Researcher: A loop tryptophan set among acidic residues marks the site on this target, a DsrE family protein. The binder is a nanobody, numbered sequentially along its chain.

Target: MNQDNKLAIVWTSADKEVAEKMVFMYAYNAAKFEWWDEINFIIWGPSSKLLSEDTDLQDYIKKMKEVGINIYACKACADMYKVSDKLSEIGIEVKYMGKPLTQYLQEDNKVITF

Starting binder: QGQLVESGGGLVQPGGSLRLSCADAGSSLSGNPVGWYRQAPGKERELVARIVNEGKTLYADFVKGRFTISRDNAKSTLYLQMNSLKPEDTAMYYCAKRVRRGPLDDITYWGQGTRVTVSA

The two are predicted to dock like this:
Amino acid sequence: MNQDNKLAIVWTSADKEVAEKMVFMYAYNAAKFEWWDEINFIIWGPSSKLLSEDTDLQDYIKKMKEVGINIYACKACADMYKVSDKLSEIGIEVKYMGKPLTQYLQEDNKVITF
Amino acid sequence: QGQLVESGGGLVQPGGSLRLSCADAGSSLSGNPVGWYRQAPGKERELVARIVNEGKTLYADFVKGRFTISRDNAKSTLYLQMNSLKPEDTAMYYCAKRVRRGPLDDITYWGQGTRVTVSA
């Protein structure tokens, strides 16, 4: 079978321990070891505010970009937290994610939410 | 199975350009994820760019906008056009093809590499 292995991770939690000890760790290592052909990492929820305020997590996001993870923040959500400009400044693509997430769910991404 | 052979590396001044080629003599590149990786002395090998099976391109954040990956399926050749080269781009560049056989059952075929040196 020649179909690509694709993963979409929706990170919602405002818990730094969940981010560092599970979500970022799995995403980073799964990308580094190329367990997936494509990883889409979606920041949607209170995680948007947490990321905008935490420099350790911002540094970790940079490492995740360096290993080829596609990282997006939901614009509607980021606007509600008033962090869209900050997330853009640290290099995160901020866009409306409703249709992309729907497409992942209807097509061939495996989707998991934290 | 095929043998991947890189070419096109060399010495170039900062701001210059190079085009790397990777030929797959024994098989087709289509239908498999293919990509370019690099390894500088003392560093781990890192992704530069890849084309997934469906044709979508993915670039590491540090090279986006300066490099372009492409493939010519008729020639079974993968390319990396490198523009605006910086000294930090100095590394051995490898092409790779990933053949997926099932869950966690991939085989990666690596070329032997081509050296790129960016210095005055």

Modeller: Every structure and change in binding discussed here is a prediction, not a measurement. Each variant is compared with the baseline, the best design up to that point.

Researcher: In the binder, Val52 of CDR2 rests against target Asp4 and Asp37, and Leu104 of CDR3 against target Trp35. Is V52H with L104I better, worse or the same?

Modeller: Worse, by prediction, so the start remains the baseline. No reliable binding arrangement emerges, so contacts cannot explain the loss, and neither replacement can be blamed alone.

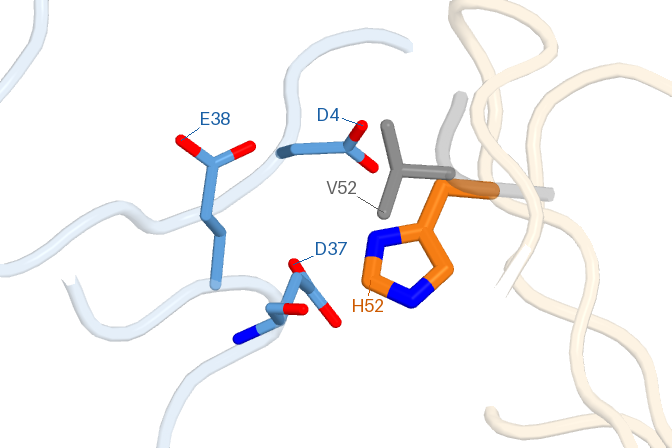
V52H near target Asp4, Asp37 and Glu38, with the old side chain gray, the new one orange and target residues blue. These views use one predicted model apiece and draw its polar contacts as dashes; the text goes by what most predictions agree on, which may be fewer bonds.

Researcher: Binder Leu58 in CDR2 only grazes target Asn70. Any penalty from L58I?

Modeller: None; it's a predicted bonus, and joins the baseline. Ile58 settles against target Gly68, and binder Asp61 gains contact with target Glu66. Branching closer to the backbone may suit the surface left open by a glycine.

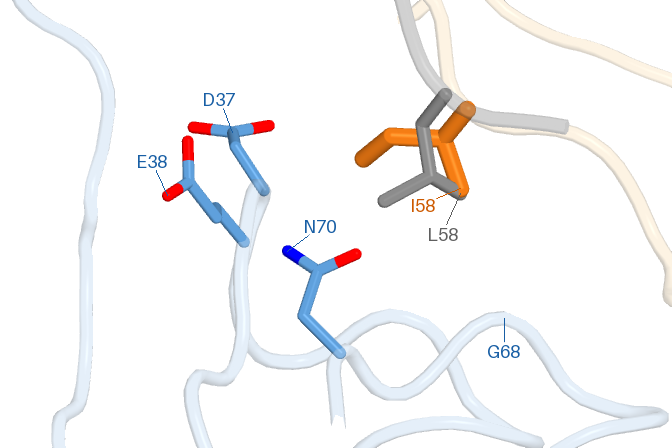
L58I with target Asp37, Glu38, Gly68 and Asn70.

Researcher: Binder Asn32 in CDR1 has no lasting contact with the target. What's the verdict on N32M?

Modeller: Unfavourable, with weaker predicted binding, so it is dropped. Methionine finds no stable partner either, although binder Arg100 gains a hydrogen bond to target Gln3's backbone. The contacts don't explain the loss.

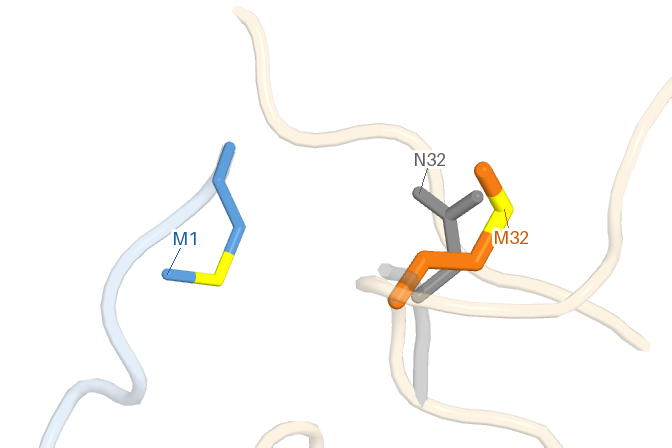
N32M with target Met1.

Researcher: Binder Val52 still lies against target Asp4 and Asp37. Does V52L hurt?

Modeller: No, it is predicted to help greatly, and is kept. Leucine touches the same aspartates, while binder Pro33 now meets target Asp37 and binder Asp61 leaves target Glu66. The longer side chain probably fills the space between the aspartates' loops better.

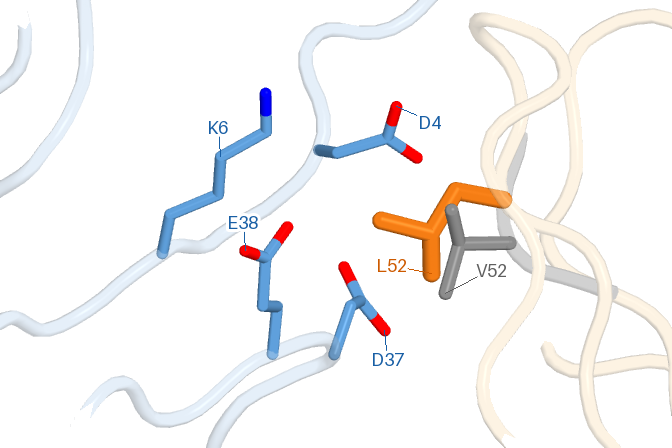
V52L among target Asp4, Lys6, Asp37 and Glu38.

Researcher: Binder Pro33 in CDR1 touches target Asp37. Binder Arg50 in CDR2 hydrogen-bonds to that residue's backbone and forms a salt bridge with target Glu34. What are P33K and R50S together likely to do to binding?

Modeller: Likely diminish it sharply, so neither is kept. Lys33 forms salt bridges with target Glu34 and Asp37, but Ser50 holds nothing, and binder Ile58 leaves target Gly68. Relocating the positive charge apparently doesn't reproduce the original fit, though either replacement could be responsible.

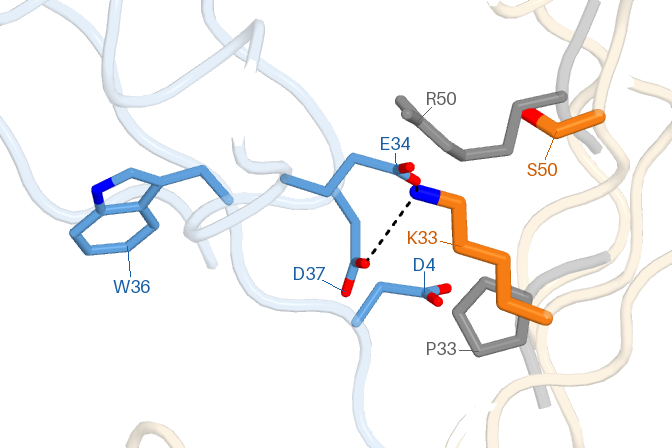
P33K and R50S with target Asp4, Glu34, Trp36 and Asp37.

Researcher: Binder Glu54 in CDR2 pairs with target Lys6 and bonds through its backbone to target Asp4, but sits near like charges on target Asp4, Glu38 and Asp108. Is E54N better, worse or the same?

Modeller: Far worse in the prediction, so Glu54 stays. Asparagine keeps the backbone hydrogen bond but loses the salt bridge. Pairing with the lysine seems to outweigh the nearby repulsion.

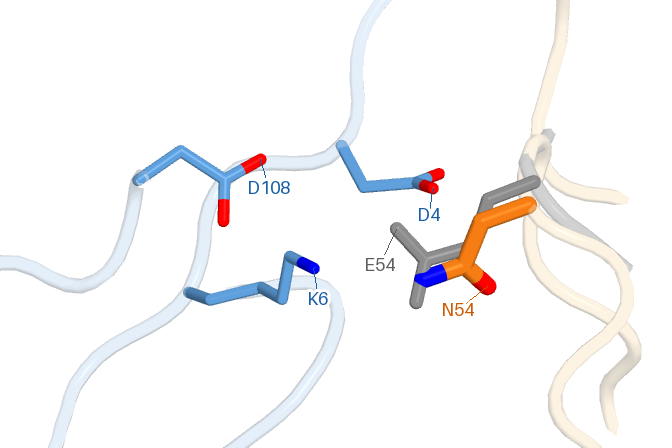
E54N with target Asp4, Lys6 and Asp108.

Researcher: Binder Arg50 holds target Glu34 and Asp37, while Tyr59, also in CDR2, brushes target Gly68. Any penalty from R50N with Y59T?

Modeller: Yes, a large predicted penalty, and both are dropped. The binder docks differently, with Asn50 hydrogen-bonded to target Glu66's backbone and Thr59 lacking a stable contact. Losing the arginine's anchoring is a plausible cause, but this pair doesn't isolate it.

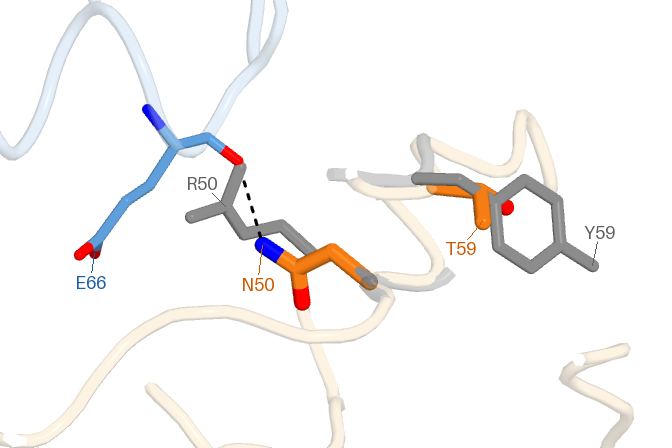
R50N and Y59T near target Glu66, with the old binder laid onto the new pose.

Researcher: Binder Asn53 in CDR2 hydrogen-bonds to target Asn2's backbone and, through its own backbone, to target Asp4. Binder Asp106 in CDR3 skims target Glu34. What's the verdict on N53S with D106I?

Modeller: Favourable: predicted binding improves, and both enter the baseline. Ser53 gives up target Asn2 but bonds to Asp4 through both hydroxyl and backbone. Ile106 only skims target Glu34 and Trp35. Binder Pro33 gains contact with target Gln3 and binder Arg50 closes against target Asp37, which loses its salt bridge to binder Arg100. The gain could reflect serine's new bond, the removal of an acid near target Glu34, or both.

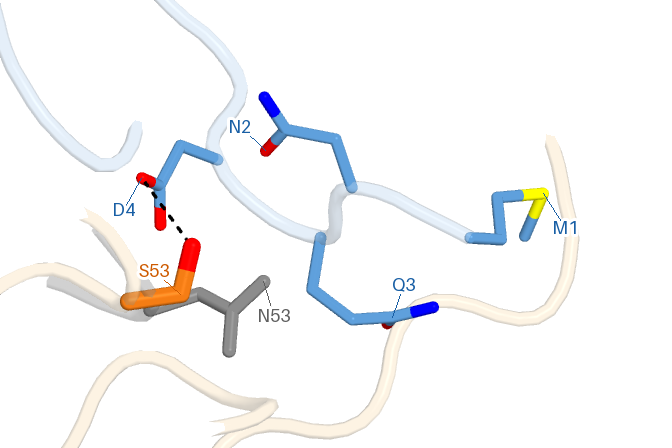
N53S with target Met1, Asn2, Gln3 and Asp4.

Researcher: Binder Tyr59 just reaches target Gly68. Does Y59Q hurt?

Modeller: No, predicted binding is essentially unchanged, and the baseline keeps tyrosine. Glutamine makes the same faint contact, suggesting that the ring contributes little.

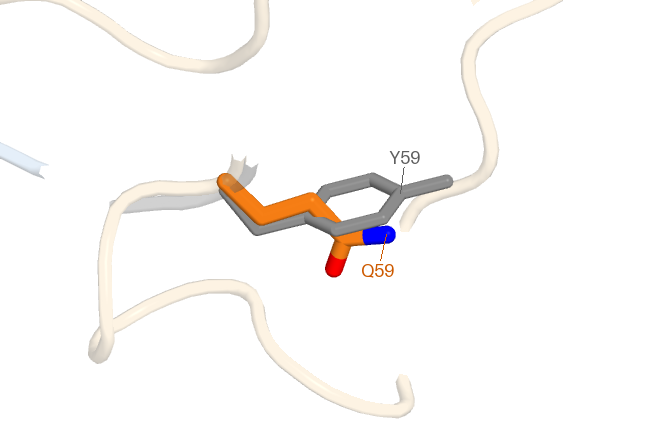
Y59Q, with no target residue close enough to draw.

Researcher: Binder Gly31 in CDR1 lightly touches target Met1 and Gln3. What's G31A likely to do?

Modeller: Likely nothing, so glycine stays. Alanine touches the same residues just as lightly, and its methyl group seems to find nothing to fill.

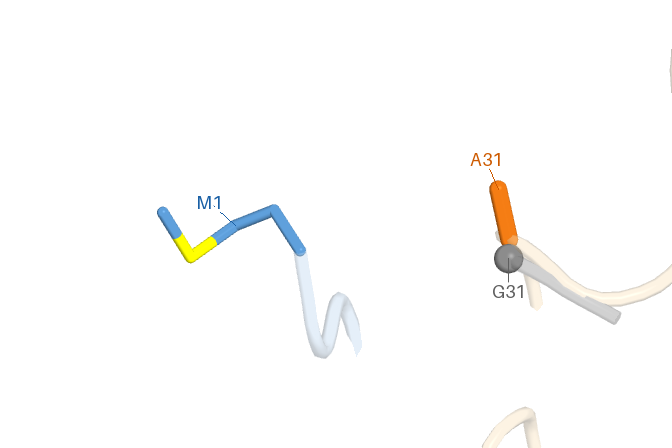
G31A with target Met1.

Researcher: Binder Leu52 now nestles against target Asp4, Asp37 and Glu38. Is the reversal L52V better, worse or the same?

Modeller: Far worse, as modelled, so leucine stays. Valine keeps the aspartates but misses target Glu38, and the binder's Pro33, Arg50 and Asp61 each lose contact in part. Leucine's reach appears to help seat the wider interface.

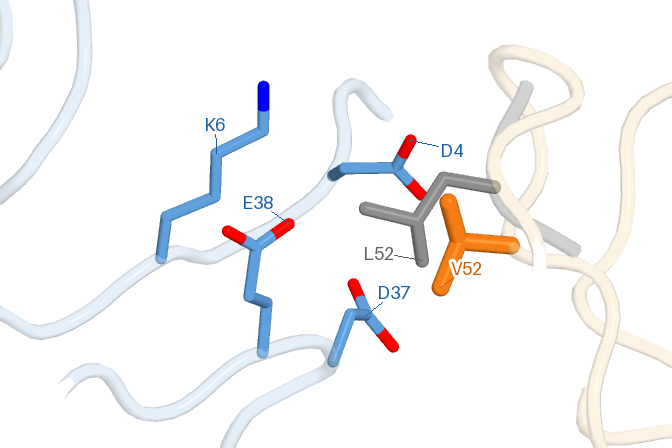
L52V among target Asp4, Lys6, Asp37 and Glu38.

Researcher: With binder Leu52 against those same acidic residues, any penalty from L52F?

Modeller: Yes, a heavy predicted penalty, and it is dropped. There is no trustworthy arrangement to read contacts from. A rigid ring may be too bulky here, which would also fit the variant containing histidine.

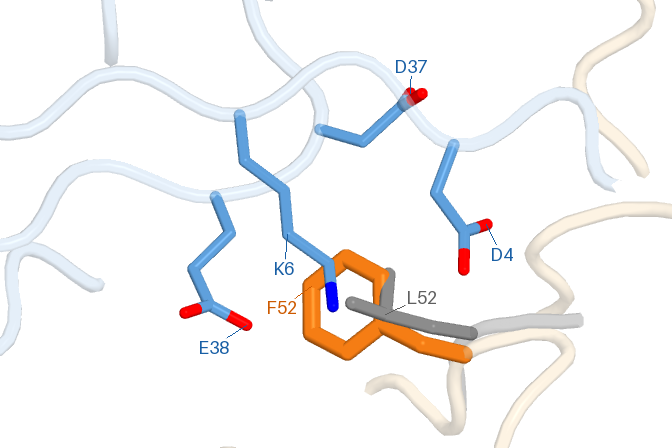
L52F among target Asp4, Lys6, Asp37 and Glu38.

Researcher: Binder Leu104 leans on target Trp35, and binder Ile106 grazes target Glu34 and Trp35. What's the verdict on L104M with I106V?

Modeller: Neutral. Predicted binding is about the same, and the baseline stands. Met104 still covers the tryptophan, while Val106 has no lasting contact. A flexible, nonpolar methionine can apparently stand in for leucine.

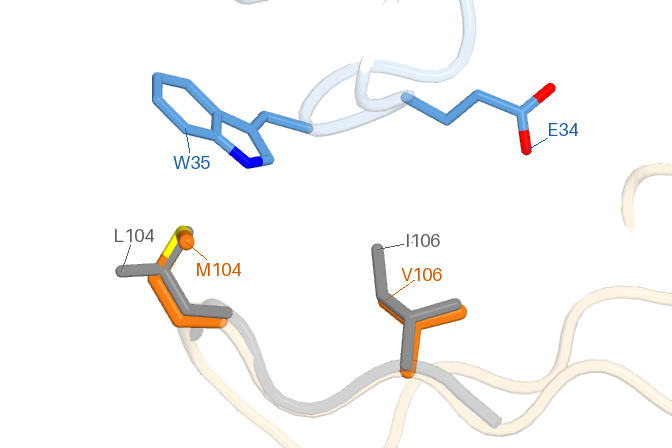
L104M and I106V with target Glu34 and Trp35.

Researcher: Binder Pro33 now rests on target Gln3 and Asp37. Does P33K alone hurt?

Modeller: Yes, it hurts predicted binding badly, so proline stays. Lysine forms salt bridges with target Asp4 and Asp37 and bonds to target Gln3's backbone. However, binder Arg50 loses its close fit against target Asp37, and binder Arg100 its backbone bond to target Gln3. Proline's compact, rigid shape may matter more than added charge pairs.

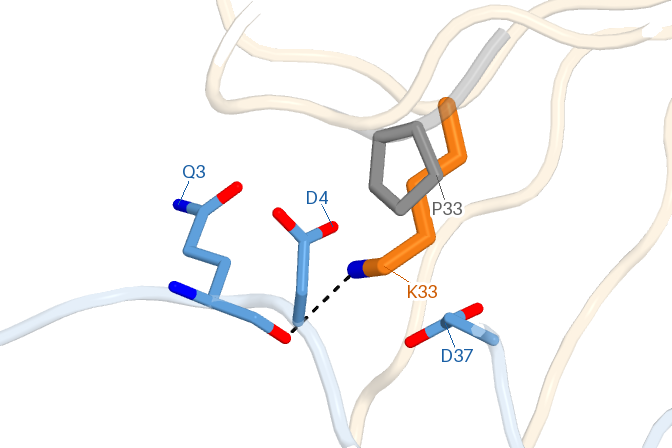
P33K with target Gln3, Asp4 and Asp37.

Researcher: Binder Glu54 pairs with target Lys6 amid the target's acids. What's E54D likely to do?

Modeller: Likely nothing, and glutamate remains. Aspartate keeps the salt bridge and the backbone bond to target Asp4, while lying farther from target Glu38 and Asp108. Set beside the similarly sized asparagine, it suggests that charge matters here more than length.

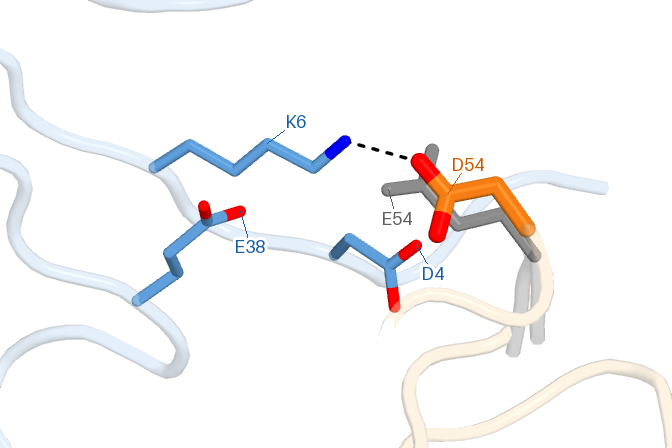
E54D with target Asp4, Lys6 and Glu38.

Researcher: Binder Tyr59 has only its glancing contact with target Gly68. Is Y59P better, worse or the same?

Modeller: Worse, by prediction, and not kept. Pro59 has no stable contact, binder Ile58 leaves target Gly68, and binder Asp61 loses its backbone bond to target Lys65. Since glutamine is tolerated, proline probably distorts the backbone that positions these neighbours.

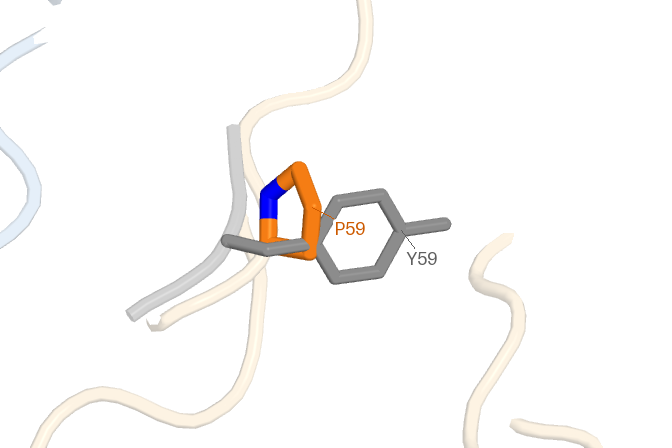
Y59P, with no target residue near enough to show.

Researcher: Binder Gly31 still brushes target Met1 and Gln3. Any penalty from G31T?

Modeller: None predicted, and no bonus either, so the baseline holds. Threonine makes the same marginal contacts as alanine, suggesting room for small side chains but little to grip.

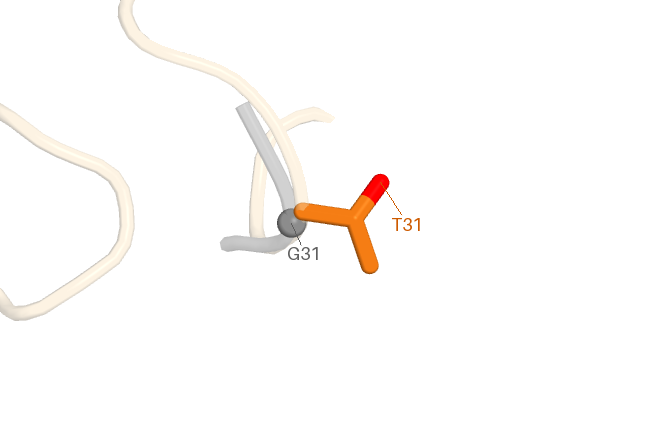
G31T, with no target residue within drawing distance.

Researcher: Binder Leu104 sits against target Trp35. What's the verdict on L104Y?

Modeller: Unfavourable, with weaker computed binding, so leucine stays. Tyrosine makes no lasting target contact. Binder Arg100 trades its bond to target Gln3 for one to Asn5, and binder Pro33 and Arg50 lose some packing. The stiff ring seems unable to meet the tryptophan as leucine and methionine do.

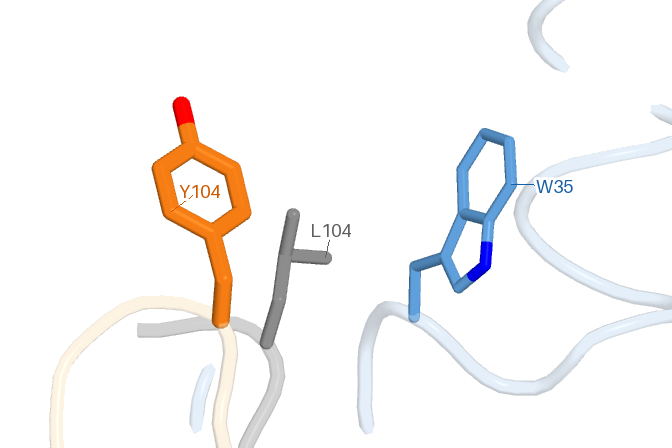
L104Y with target Trp35.

Researcher: Binder Ile58 fits against target Glu38 and Gly68. Does I58R hurt?

Modeller: Yes, predicted binding suffers greatly, and isoleucine stays. Arginine hydrogen-bonds to the backbones of target Asp37 and Gly68, but the snug fit goes, and binder Asp61 loses its packing and backbone bond with target Lys65. A long, charged side chain probably pushes this edge of the interface apart.

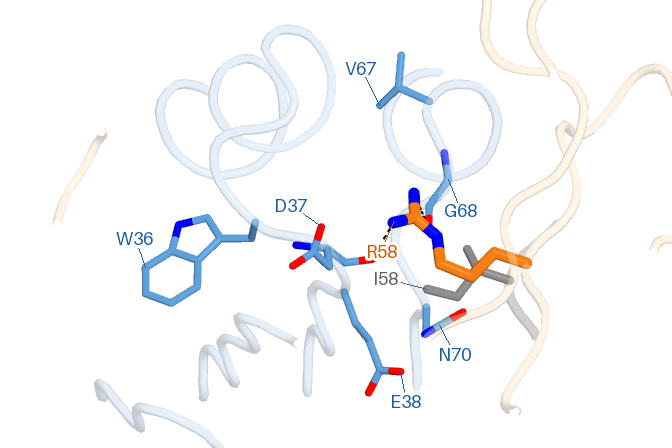
I58R with target Trp36, Asp37, Glu38, Val67, Gly68 and Asn70.

Researcher: Which design ranks best overall?

Modeller: The one carrying V52L, N53S, L58I and D106I. It is predicted to bind far better than the start, with a confidently modelled interface.

Its sequence: QGQLVESGGGLVQPGGSLRLSCADAGSSLSGNPVGWYRQAPGKERELVARILSEGKTIYADFVKGRFTISRDNAKSTLYLQMNSLKPEDTAMYYCAKRVRRGPLDIITYWGQGTRVTVSA

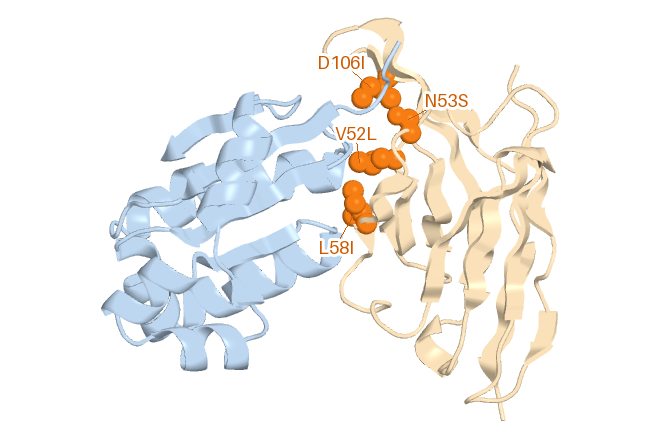
The whole final complex, with the target pale blue, the binder pale orange and side chains that differ from the start as orange spheres.

Researcher: What does this target want from a binder?

Modeller: The predictions favour closely fitted aliphatic side chains within a network of charge pairs. In CDR2, that means Leu52 against target Asp4, Asp37 and Glu38, Ile58 against target Glu38 and Gly68, and either acid at 54 for target Lys6. Binder Ser53, bonding to target Asp4, is favoured in combination with binder Ile106. Elsewhere the binder does well with proline at 33 and a flexible nonpolar residue at 104 for target Trp35.

Around these, binder Arg50 and Arg98 engage target Glu34 and Asp37, and binder Tyr37 also bonds to that glutamate. Binder Glu44, Lys56 and Asp61 pair with target Lys32, Glu38 and Lys65 respectively, though no variant isolates any of these supporting residues.

On the binder, the predictions argue against valine or a ring at 52, neutralising 54, methionine at 32, proline at 59 and tyrosine at 104. Acidic as the site is, they also disfavour lysine at 33 and arginine at 58, where new polar bonds appear to come at the expense of fit.